User: The target is protein sidekick-1 from Sauria: MEITEFSREYKYVIPSLKKSDGGFYQCIVRNRMGALLQRKSEVQVAYMGSFQHGNQWTTVPEGQAAVLNVPHIPSYPKPQVTWFRDGHKIIPSSRITITLENQLVILATLPTDAGNYYAQAVNEKNGENKTSPLIYLNVTSLNVLLINVLNLIDLQNKLLARQMLGLIRNKRHNLKLGFATLLIGGAISGFAVRKE

The starting nanobody, with both chains numbered sequentially: EVQLVESGGGLVRAGGSLRLSCAASLRSFSIFIDAMGWFRQDPGKEREFVAAINWSNGRTSYPDSVKGRFTISKDNARNAVYLQMNNLKPEDTAVYYCAVQVTDLLSLGIEDYWGQGTQVTVSS

Predicted starting complex, target first:
């Protein structure tokens, strides 16, 4: 912007700063002998938009790491991010940390880490803040994992016992036992006992 | 893999109620359900978390926008989840998606599966 009138005050005031006021400004001082140009100065306006994408649901096995990502939020400057769980501020520790990319990392997760997580983003220059959508963290406990492994073993044993009873009745040994050893190692897709 | 079959959507007046249903079909013995839940999405907007339920202990979770109005429940025998939606508001209008998280005991991988969605429309 160029001022075409000579001003008694050598200043330019923007009384209510808007995002559209961001840009490069240059002072020009003129008299009858010539003009002097100050170097351009950049004005950057602080702003914060709204959270966009969010991962809202995740499950991790007990003992593994959980990584929760802050959904993207446009902001200048970059926002300061604080994490919360079920309404309580999360204090970083040796097990729970916040990365430079504002990810919440929980090492060696416990069933008690399950809960509702969210982030609060704050723009320190203008004081705006926003709260992210909830992220539901579920933790599969070692007990649940063990119970499901034991149920698979029990199913395998029951199928093996049925095959053994079939062999006793048939005496011809027409039944193959190979599928029973694969129950824990893979999916069963429609195995049928062959009858004559 | 997992198939989800959703039902119960439709048109209702503000203040009314709907009950959504979703059944999961597990096609492998090595897969078990960790959690089931509901999400919703308006055209041109991002998918919003609505409710989740832990499969083993029944713990539920809701955002504030639906807490007290929506209730998620499960039937372990049918591998089914239900969303009771009461006191519906026009802003609840969306496509509602059923979701399931499963663990595969062989890979120890955790996978998400999504339904096709059911339309819920709340008229004023």
């Amino acid at each position: 912007m160029e001022i075409t009138e000579f001003s008694r005050e050598y200043k330019y005031v923007i009384p209510s700063l808007k995002k559209s006021d961001g840009g490069f400004y240059q002072c020009i001082v003129r008299n009858r002998m010539g003009a002097l140009l100050q170097r351009k100065s950049e004005v950057q306006v602080a702003y914060m938009g709204s959270f966009q994408h969010g991962n809202q649901w995740t499950t991790v096995p007990e003992g593994q790491a959980a990584v929760l990502n802050v959904p993207h939020i446009p902001s200048y400057p970059k926002p300061q991010v604080t994490w919360f769980r079920d309404g309580h501020k999360i204090i970083p520790s040796s097990r729970i940390t916040i990365t430079l990319e504002n990810q919440l990392v929980i090492l060696a997760t416990l069933p008690t880490d399950a809960g509702n997580y969210y982030a609060q983003a704050v723009n320190e220059k203008n004081g705006e803040n926003k709260t992210s959508p909830l992220i539901y963290l579920n933790v599969t406990s070692l007990n649940v994992l063990l119970i499901n492994v034991l149920n698979l073993i029990d199913l395998q044993n029951k199928l093996l016992a049925r095959q053994m009873l079939g062999l006793i009745r048939n005496k011809r040994h027409n039944l193959k036992l190979g599928f029973a050893t694969l129950l824990i190692g893979g999916a069963i897709s429609g195995f049928a006992v062959r009858k004559e | 893999e997992v198939q989800l079959v959703e039902s119960g959507g439709g048109l209702v007046r503000a203040g009314g109620s709907l009950r959504l249903s979703c059944a999961a079909s597990l096609r492998s013995f090595s897969i078990f359900i960790d959690a089931m839940g509901w999400f919703r999405q308006d055209p041109g907007k991002e998918r919003e978390f609505v409710a989740a339920i832990n499969w083993s202990n029944g713990r539920t979770s809701y955002p504030d926008s639906v807490k007290g109005r929506f209730t998620i429940s499960k039937d372990n025998a049918r591998n089914a989840v239900y969303l009771q939606m009461n006191n519906l508001k026009p802003e609840d209008t969306a496509v509602y998606y059923c979701a399931v998280q499963v663990t595969d005991l062989l890979s120890l991988g955790i996978e998400d599966y999504w339904g096709q969605g059911t339309q819920v429309t709340v008229s004023s």

Reply: All structures and binding changes here are computed, not measured, and reflect how a model judges each variant's interface.

User: In the binder's CDR3, L105 rests against target N148 and V149, and D112 grazes target W57. True or false: L105F+D112L would outperform the starting design.

Reply: False, it is predicted to do far worse, and the starting design remains the running best. No reliable binding arrangement emerges. Phenylalanine may crowd the target helix, but the lost charge at 112 could also matter.

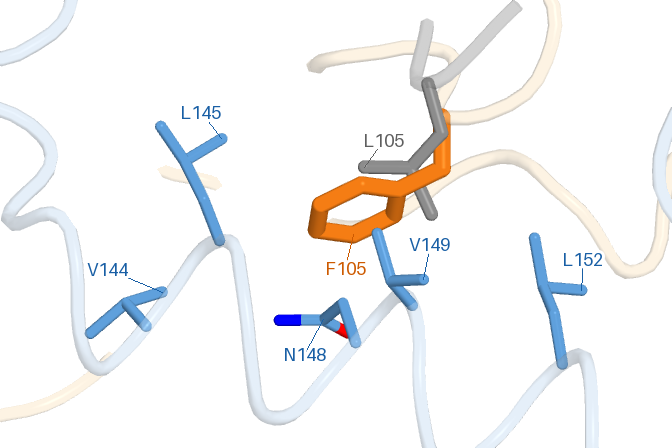
L105F beside target N148, V149 and L152, with the variant laid onto the earlier pose, the old side chain gray, the new one orange and target residues blue. Throughout, dashed lines are the polar contacts of just the one model drawn; the description keeps to bonds found in a majority of the models.

User: In CDR1, F29 touches target L155 and L183, while F32 lies against target T140, V144, L145 and N148. Rate F29L+F32R: helps, hurts, or neutral?

Reply: It hurts predicted binding badly, and the model cannot place the binder with confidence. A charged arginine probably suits that partly hydrophobic patch poorly, though this pair alone cannot assign blame.

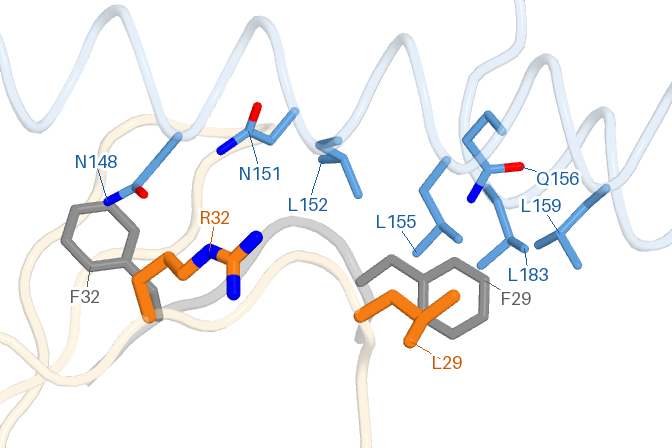
F29L+F32R with target N148, L152, L155 and L183.

User: In CDR2, N54 hydrogen-bonds to target N138, and S61 bonds to target N116 and touches Y136. Is N54L+S61K expected to increase affinity?

Reply: No; a large decrease is expected, with no dependable pose. Leucine's side chain cannot hydrogen-bond and lysine is much longer than serine, so either could disturb the fit against these strands.

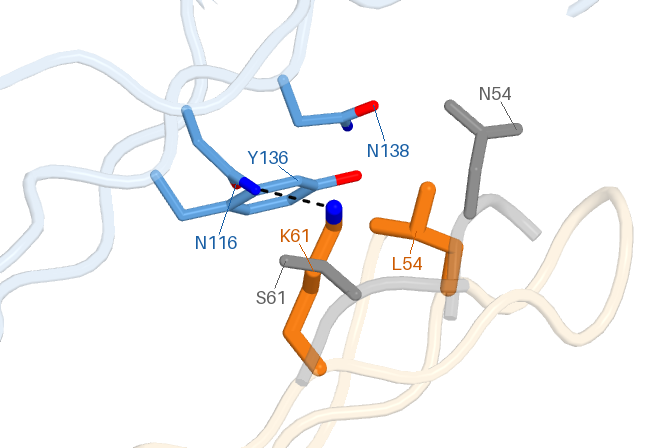
N54L+S61K near target N116, Y136 and N138.

User: I only have budget for predicted improvements. Does F32W qualify, at the ring touching target T140, V144, L145 and N148?

Reply: It doesn't; predicted binding drops sharply, and the placement becomes uncertain. Tryptophan is still aromatic, so its extra bulk is the likely problem.

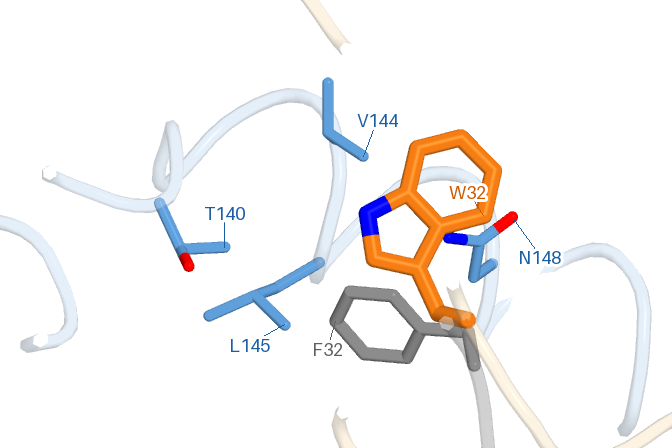
F32W among target T140, V144, L145 and N148.

User: Binder S61 meets target N116 and Y136, and binder L105 meets target N148 and V149. How does binding shift, if at all, with S61R+L105N?

Reply: It shifts far downward in the prediction, without a convincing complex. Arginine may be too long for serine's place, and asparagine gives up a hydrophobic surface facing the helix. Their effects cannot be separated.

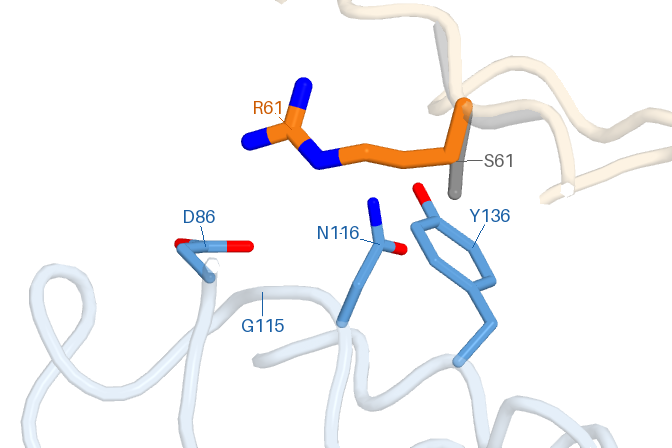
S61R near target D86, N116 and Y136, with the variant laid onto the earlier pose.

User: A35 in CDR1 only brushes target W57 and N138, and S56 in CDR2 brushes target V144. True or false: A35L+S56D would outperform the running best.

Reply: True, it is predicted to outperform it and becomes the running best. L35 nestles against target W57, Y136 and N138, and D56 settles against V144. Binder D34 also gains packing with target T140, and binder Q101 bonds to the target's T59 backbone. Leucine plausibly fills space that alanine left empty, though both mutations may contribute.

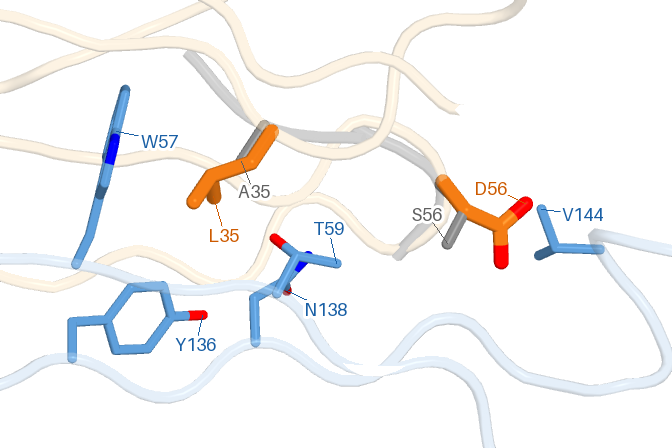
A35L+S56D with target W57, Y136, N138 and V144.

User: Binder F29 now touches target L155, and F32 still covers target T140, V144, L145 and N148. How would you rate F29L+F32L?

Reply: Neutral in the prediction, so the running best stays. L29 keeps target L155, while L32 retains only N148. Binder R59 loses its salt bridge to target D86 but touches A114, and binder L106 picks up target L152, perhaps compensating. With F29L tolerated here, arginine looks the likelier culprit in F29L+F32R.

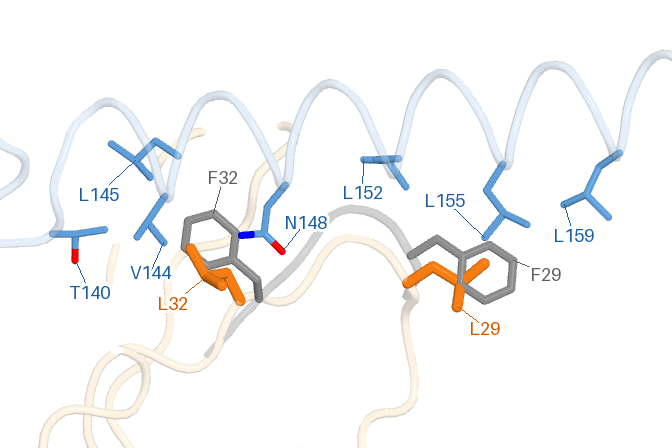
F29L+F32L beside target V144, L145, N148 and L155.

User: D34 in CDR1 touches target T59 and T140 and hydrogen-bonds to the latter. L35 contacts target W57, Y136 and N138. Is D34N+L35A expected to raise affinity?

Reply: No; a decrease is expected. N34 keeps the T140 bond, but A35 reaches only W57, and binder R59 loses its links to target D86 and A114. That fits leucine being a useful filler, although D34N may share the blame.

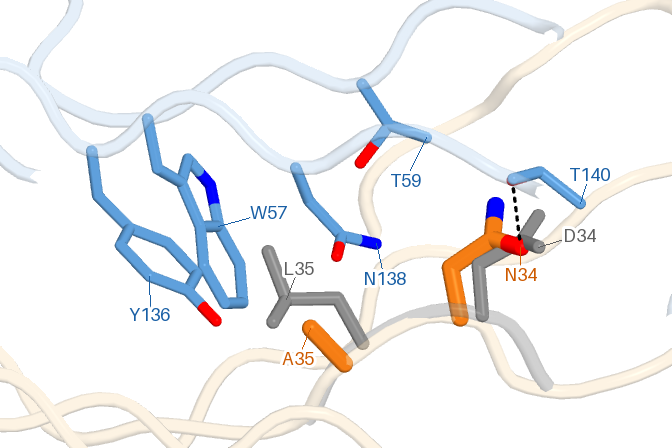
D34N+L35A with target W57, T59, Y136, N138 and T140.

User: Binder D34 sits against target T59 and T140. Does D34S qualify for my budget?

Reply: It qualifies; predicted binding goes up, making this the running best. The backbone of S34 hydrogen-bonds to target N138. The binder's framework residues R47 and E48 engage target H53, while its I110 loses target P61. A smaller, uncharged side chain may let the loop sit closer to the strand.

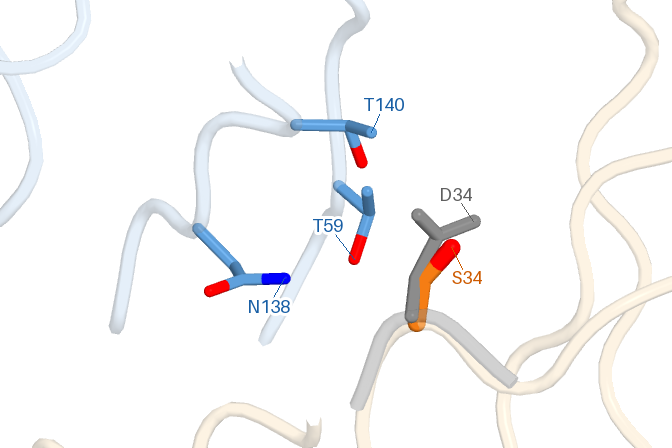
D34S near target T59, N138 and T140.

User: Binder S34 has that backbone bond to target N138, and binder D56 leans on target V144. Which way does binding shift, if at all, with S34F+D56I?

Reply: It shifts steeply downward in the model, which finds no trustworthy pose. A ring may not fit where serine did, but the isoleucine's part is unknown.

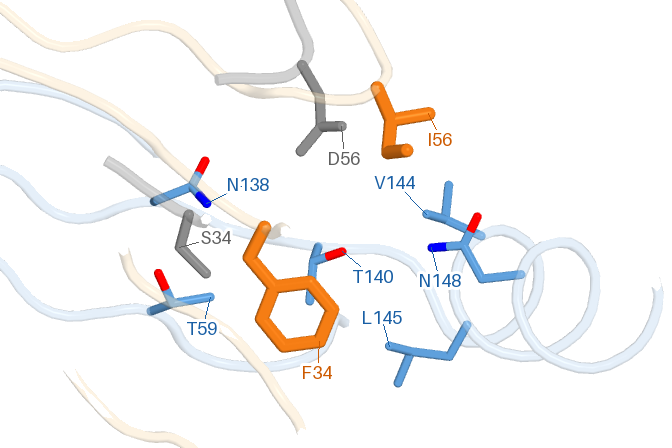
S34F+D56I with target T59, N138, T140 and V144.

User: True or false: S34R alone, replacing the serine whose backbone bonds to target N138, would outperform the running best.

Reply: False, it is predicted to underperform. R34 lies along target T59 and T140 and hydrogen-bonds to N148, but the N138 bond disappears, and binder F32 loses target T140 and L145. The long side chain seems to gain its contacts at a neighbor's expense.

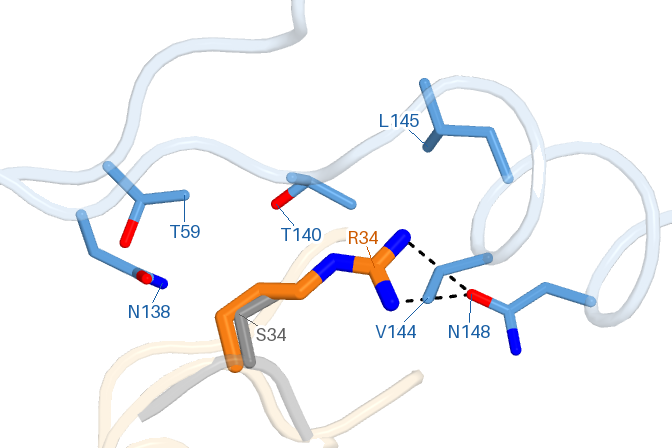
S34R among target T59, N138, T140, L145 and N148.

User: G37 in CDR1 makes only glancing contact with target W57. Does G37A help, hurt, or neither?

Reply: It hurts predicted binding greatly. The new methyl group meets W57, but binder A52 loses that ring, and binder R47 and E48 let go of target H53. Glycine probably leaves room that the tryptophan needs, so even a small addition disturbs the fit.

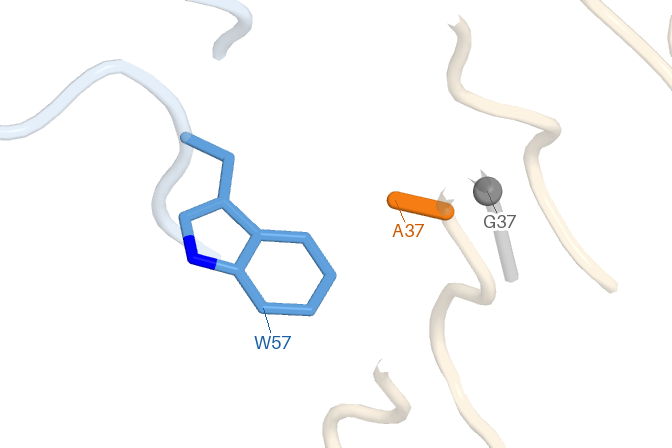
G37A beside target W57.

User: Binder S34 and N54 both hydrogen-bond to target N138. Should S34N+N54Y be expected to increase affinity?

Reply: No; a large decrease is expected, and the binder's position is unresolved. Both mutations add bulk around the same target residue, so crowding is plausible, though neither is isolated.

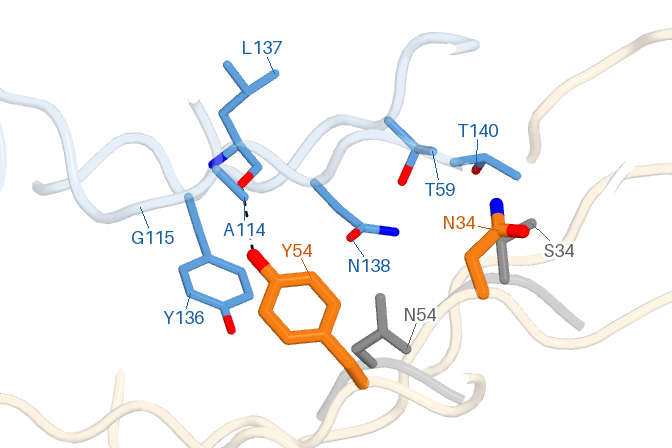
S34N+N54Y around target Y136, N138 and T140.

User: Binder N54 bonds to target N138, and binder D112 skims target W57. Does N54S+D112E make the budget?

Reply: It does; predicted binding rises, and this becomes the running best. S54 hydrogen-bonds to both target Y136 and N138, E112 hydrogen-bonds to target W57, and binder I110 regains target P61. Serine's compact hydroxyl and glutamate's longer reach each look useful, but the credit belongs to the pair.

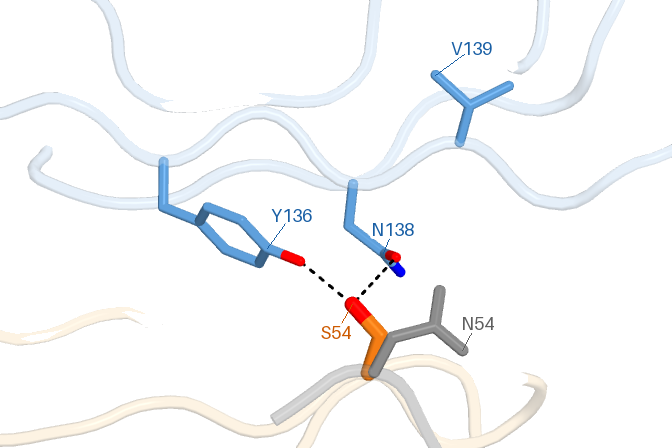
N54S near target Y136, N138 and V139.

User: R27 in CDR1 has no lasting target contact, while binder S61 bonds to target N116 and touches Y136. Can you tell me how binding shifts, if at all, with R27Q+S61N?

Reply: It shifts downward in the prediction. N61 keeps serine's contacts, but binder A52 and S54 lose target Y136, and binder E48 loses target H53. The larger asparagine may unsettle its neighbors around the tyrosine, though an indirect effect of R27Q is possible.

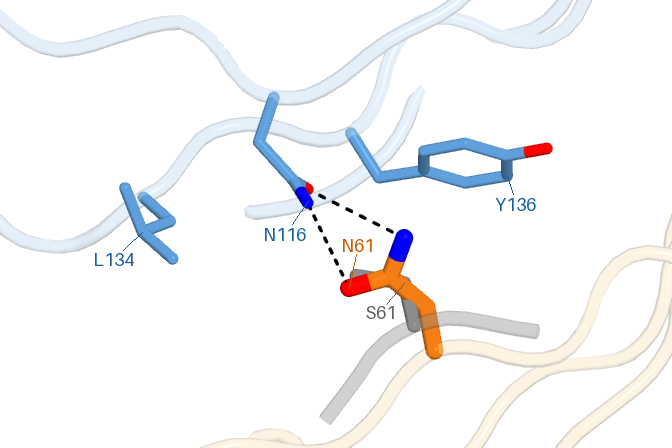
S61N with target N116, L134 and Y136.

User: R59 in CDR2 forms a salt bridge with target D86, bonds to the A114 backbone and lies against Y136. Binder E112 bonds to target W57. True or false: R59I+E112L would beat the running best.

Reply: False, it is predicted to fall short. I59 hardly reaches Y136, L112 touches W57 without bonding, and the framework contacts around target H53 rearrange. Losing these polar links probably costs more than hydrophobic contact returns.

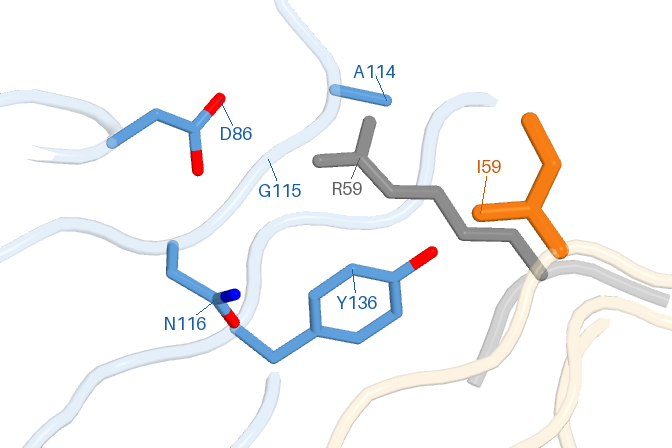
R59I near target D86, A114 and Y136.

User: Binder L35 fits against target W57, Y136 and N138. What is your rating of L35F?

Reply: It hurts, by a wide predicted margin. F35 touches the same residues, yet binder R47 and E48 lose target H53, and binder F49 loses its backbone bond to target Q56. The ring may be too large, levering the framework away.

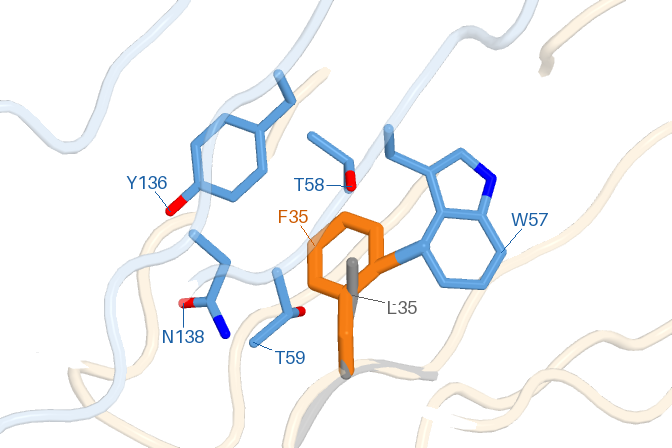
L35F against target W57, Y136 and N138.

User: Binder L35 contacts target W57, Y136 and N138, and binder S54 hydrogen-bonds to the latter two. Is L35F+S54T expected to increase affinity?

Reply: No; a large decrease is expected. F35 keeps leucine's partners, but T54 only grazes N138. Binder Q101 gains a bond to the target's W57 backbone, while binder S34 and F49 lose theirs to target T140 and Q56. L35F does poorly alone, so threonine's own cost is unclear.

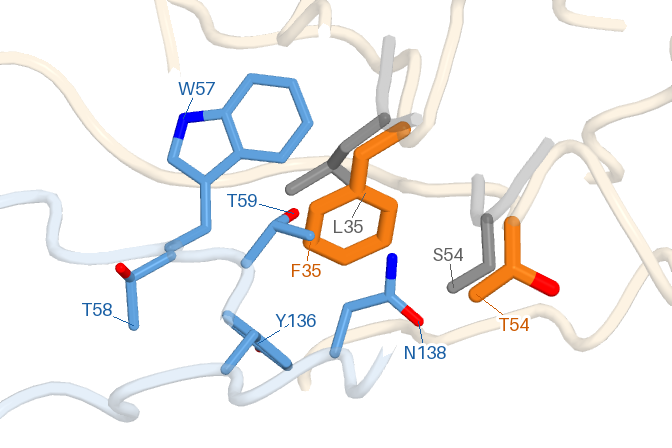
L35F+S54T with target W57, Y136 and N138.

User: Which design is best overall?

Reply: The one carrying D34S+A35L+N54S+S56D+D112E, which has a confidently modelled interface and is predicted to bind far better than the start: EVQLVESGGGLVRAGGSLRLSCAASLRSFSIFISLMGWFRQDPGKEREFVAAISWDNGRTSYPDSVKGRFTISKDNARNAVYLQMNNLKPEDTAVYYCAVQVTDLLSLGIEEYWGQGTQVTVSS

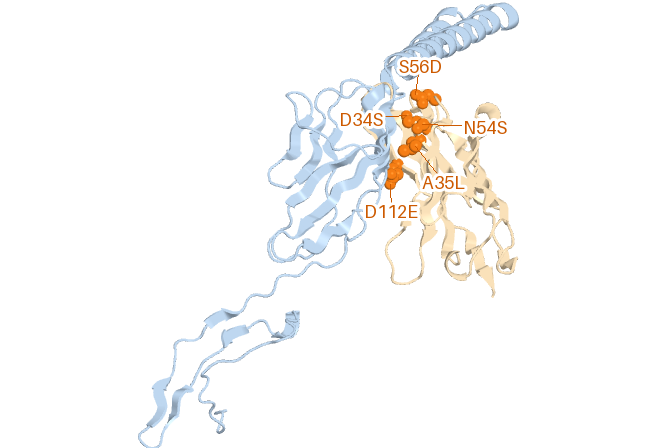
The final complex, with the target pale blue, the binder pale orange and side chains that differ from the start as orange spheres.

User: What does this target want from a binder?

Reply: The predictions favor a close, carefully sized fit over the target strands bearing W57, Y136 and N138. On the binder, that means leucine at 35, glycine at 37 and small serines at 34, 54 and 61. Binder F39, A52, A99 and Q101 also surround target W57, though they were never varied.

Toward the edges, the favored design keeps polar links, from binder R59 to target D86, E112 to target W57, and the framework to target H53 and Q56. Against the target helix, it places binder F29, F32 and L105, with D56 beside target V144. Leucines at 29 and 32 are tolerated together.

The predictions argue most clearly against extra bulk: tryptophan at 32, arginine at 34, phenylalanine at 35 and even alanine at 37. Paired mutations also caution against larger residues at 54 and 61, a charge at 32, and hydrophobic replacements at 59 and 112. A new local contact is a poor bargain if it loosens the rest of the interface.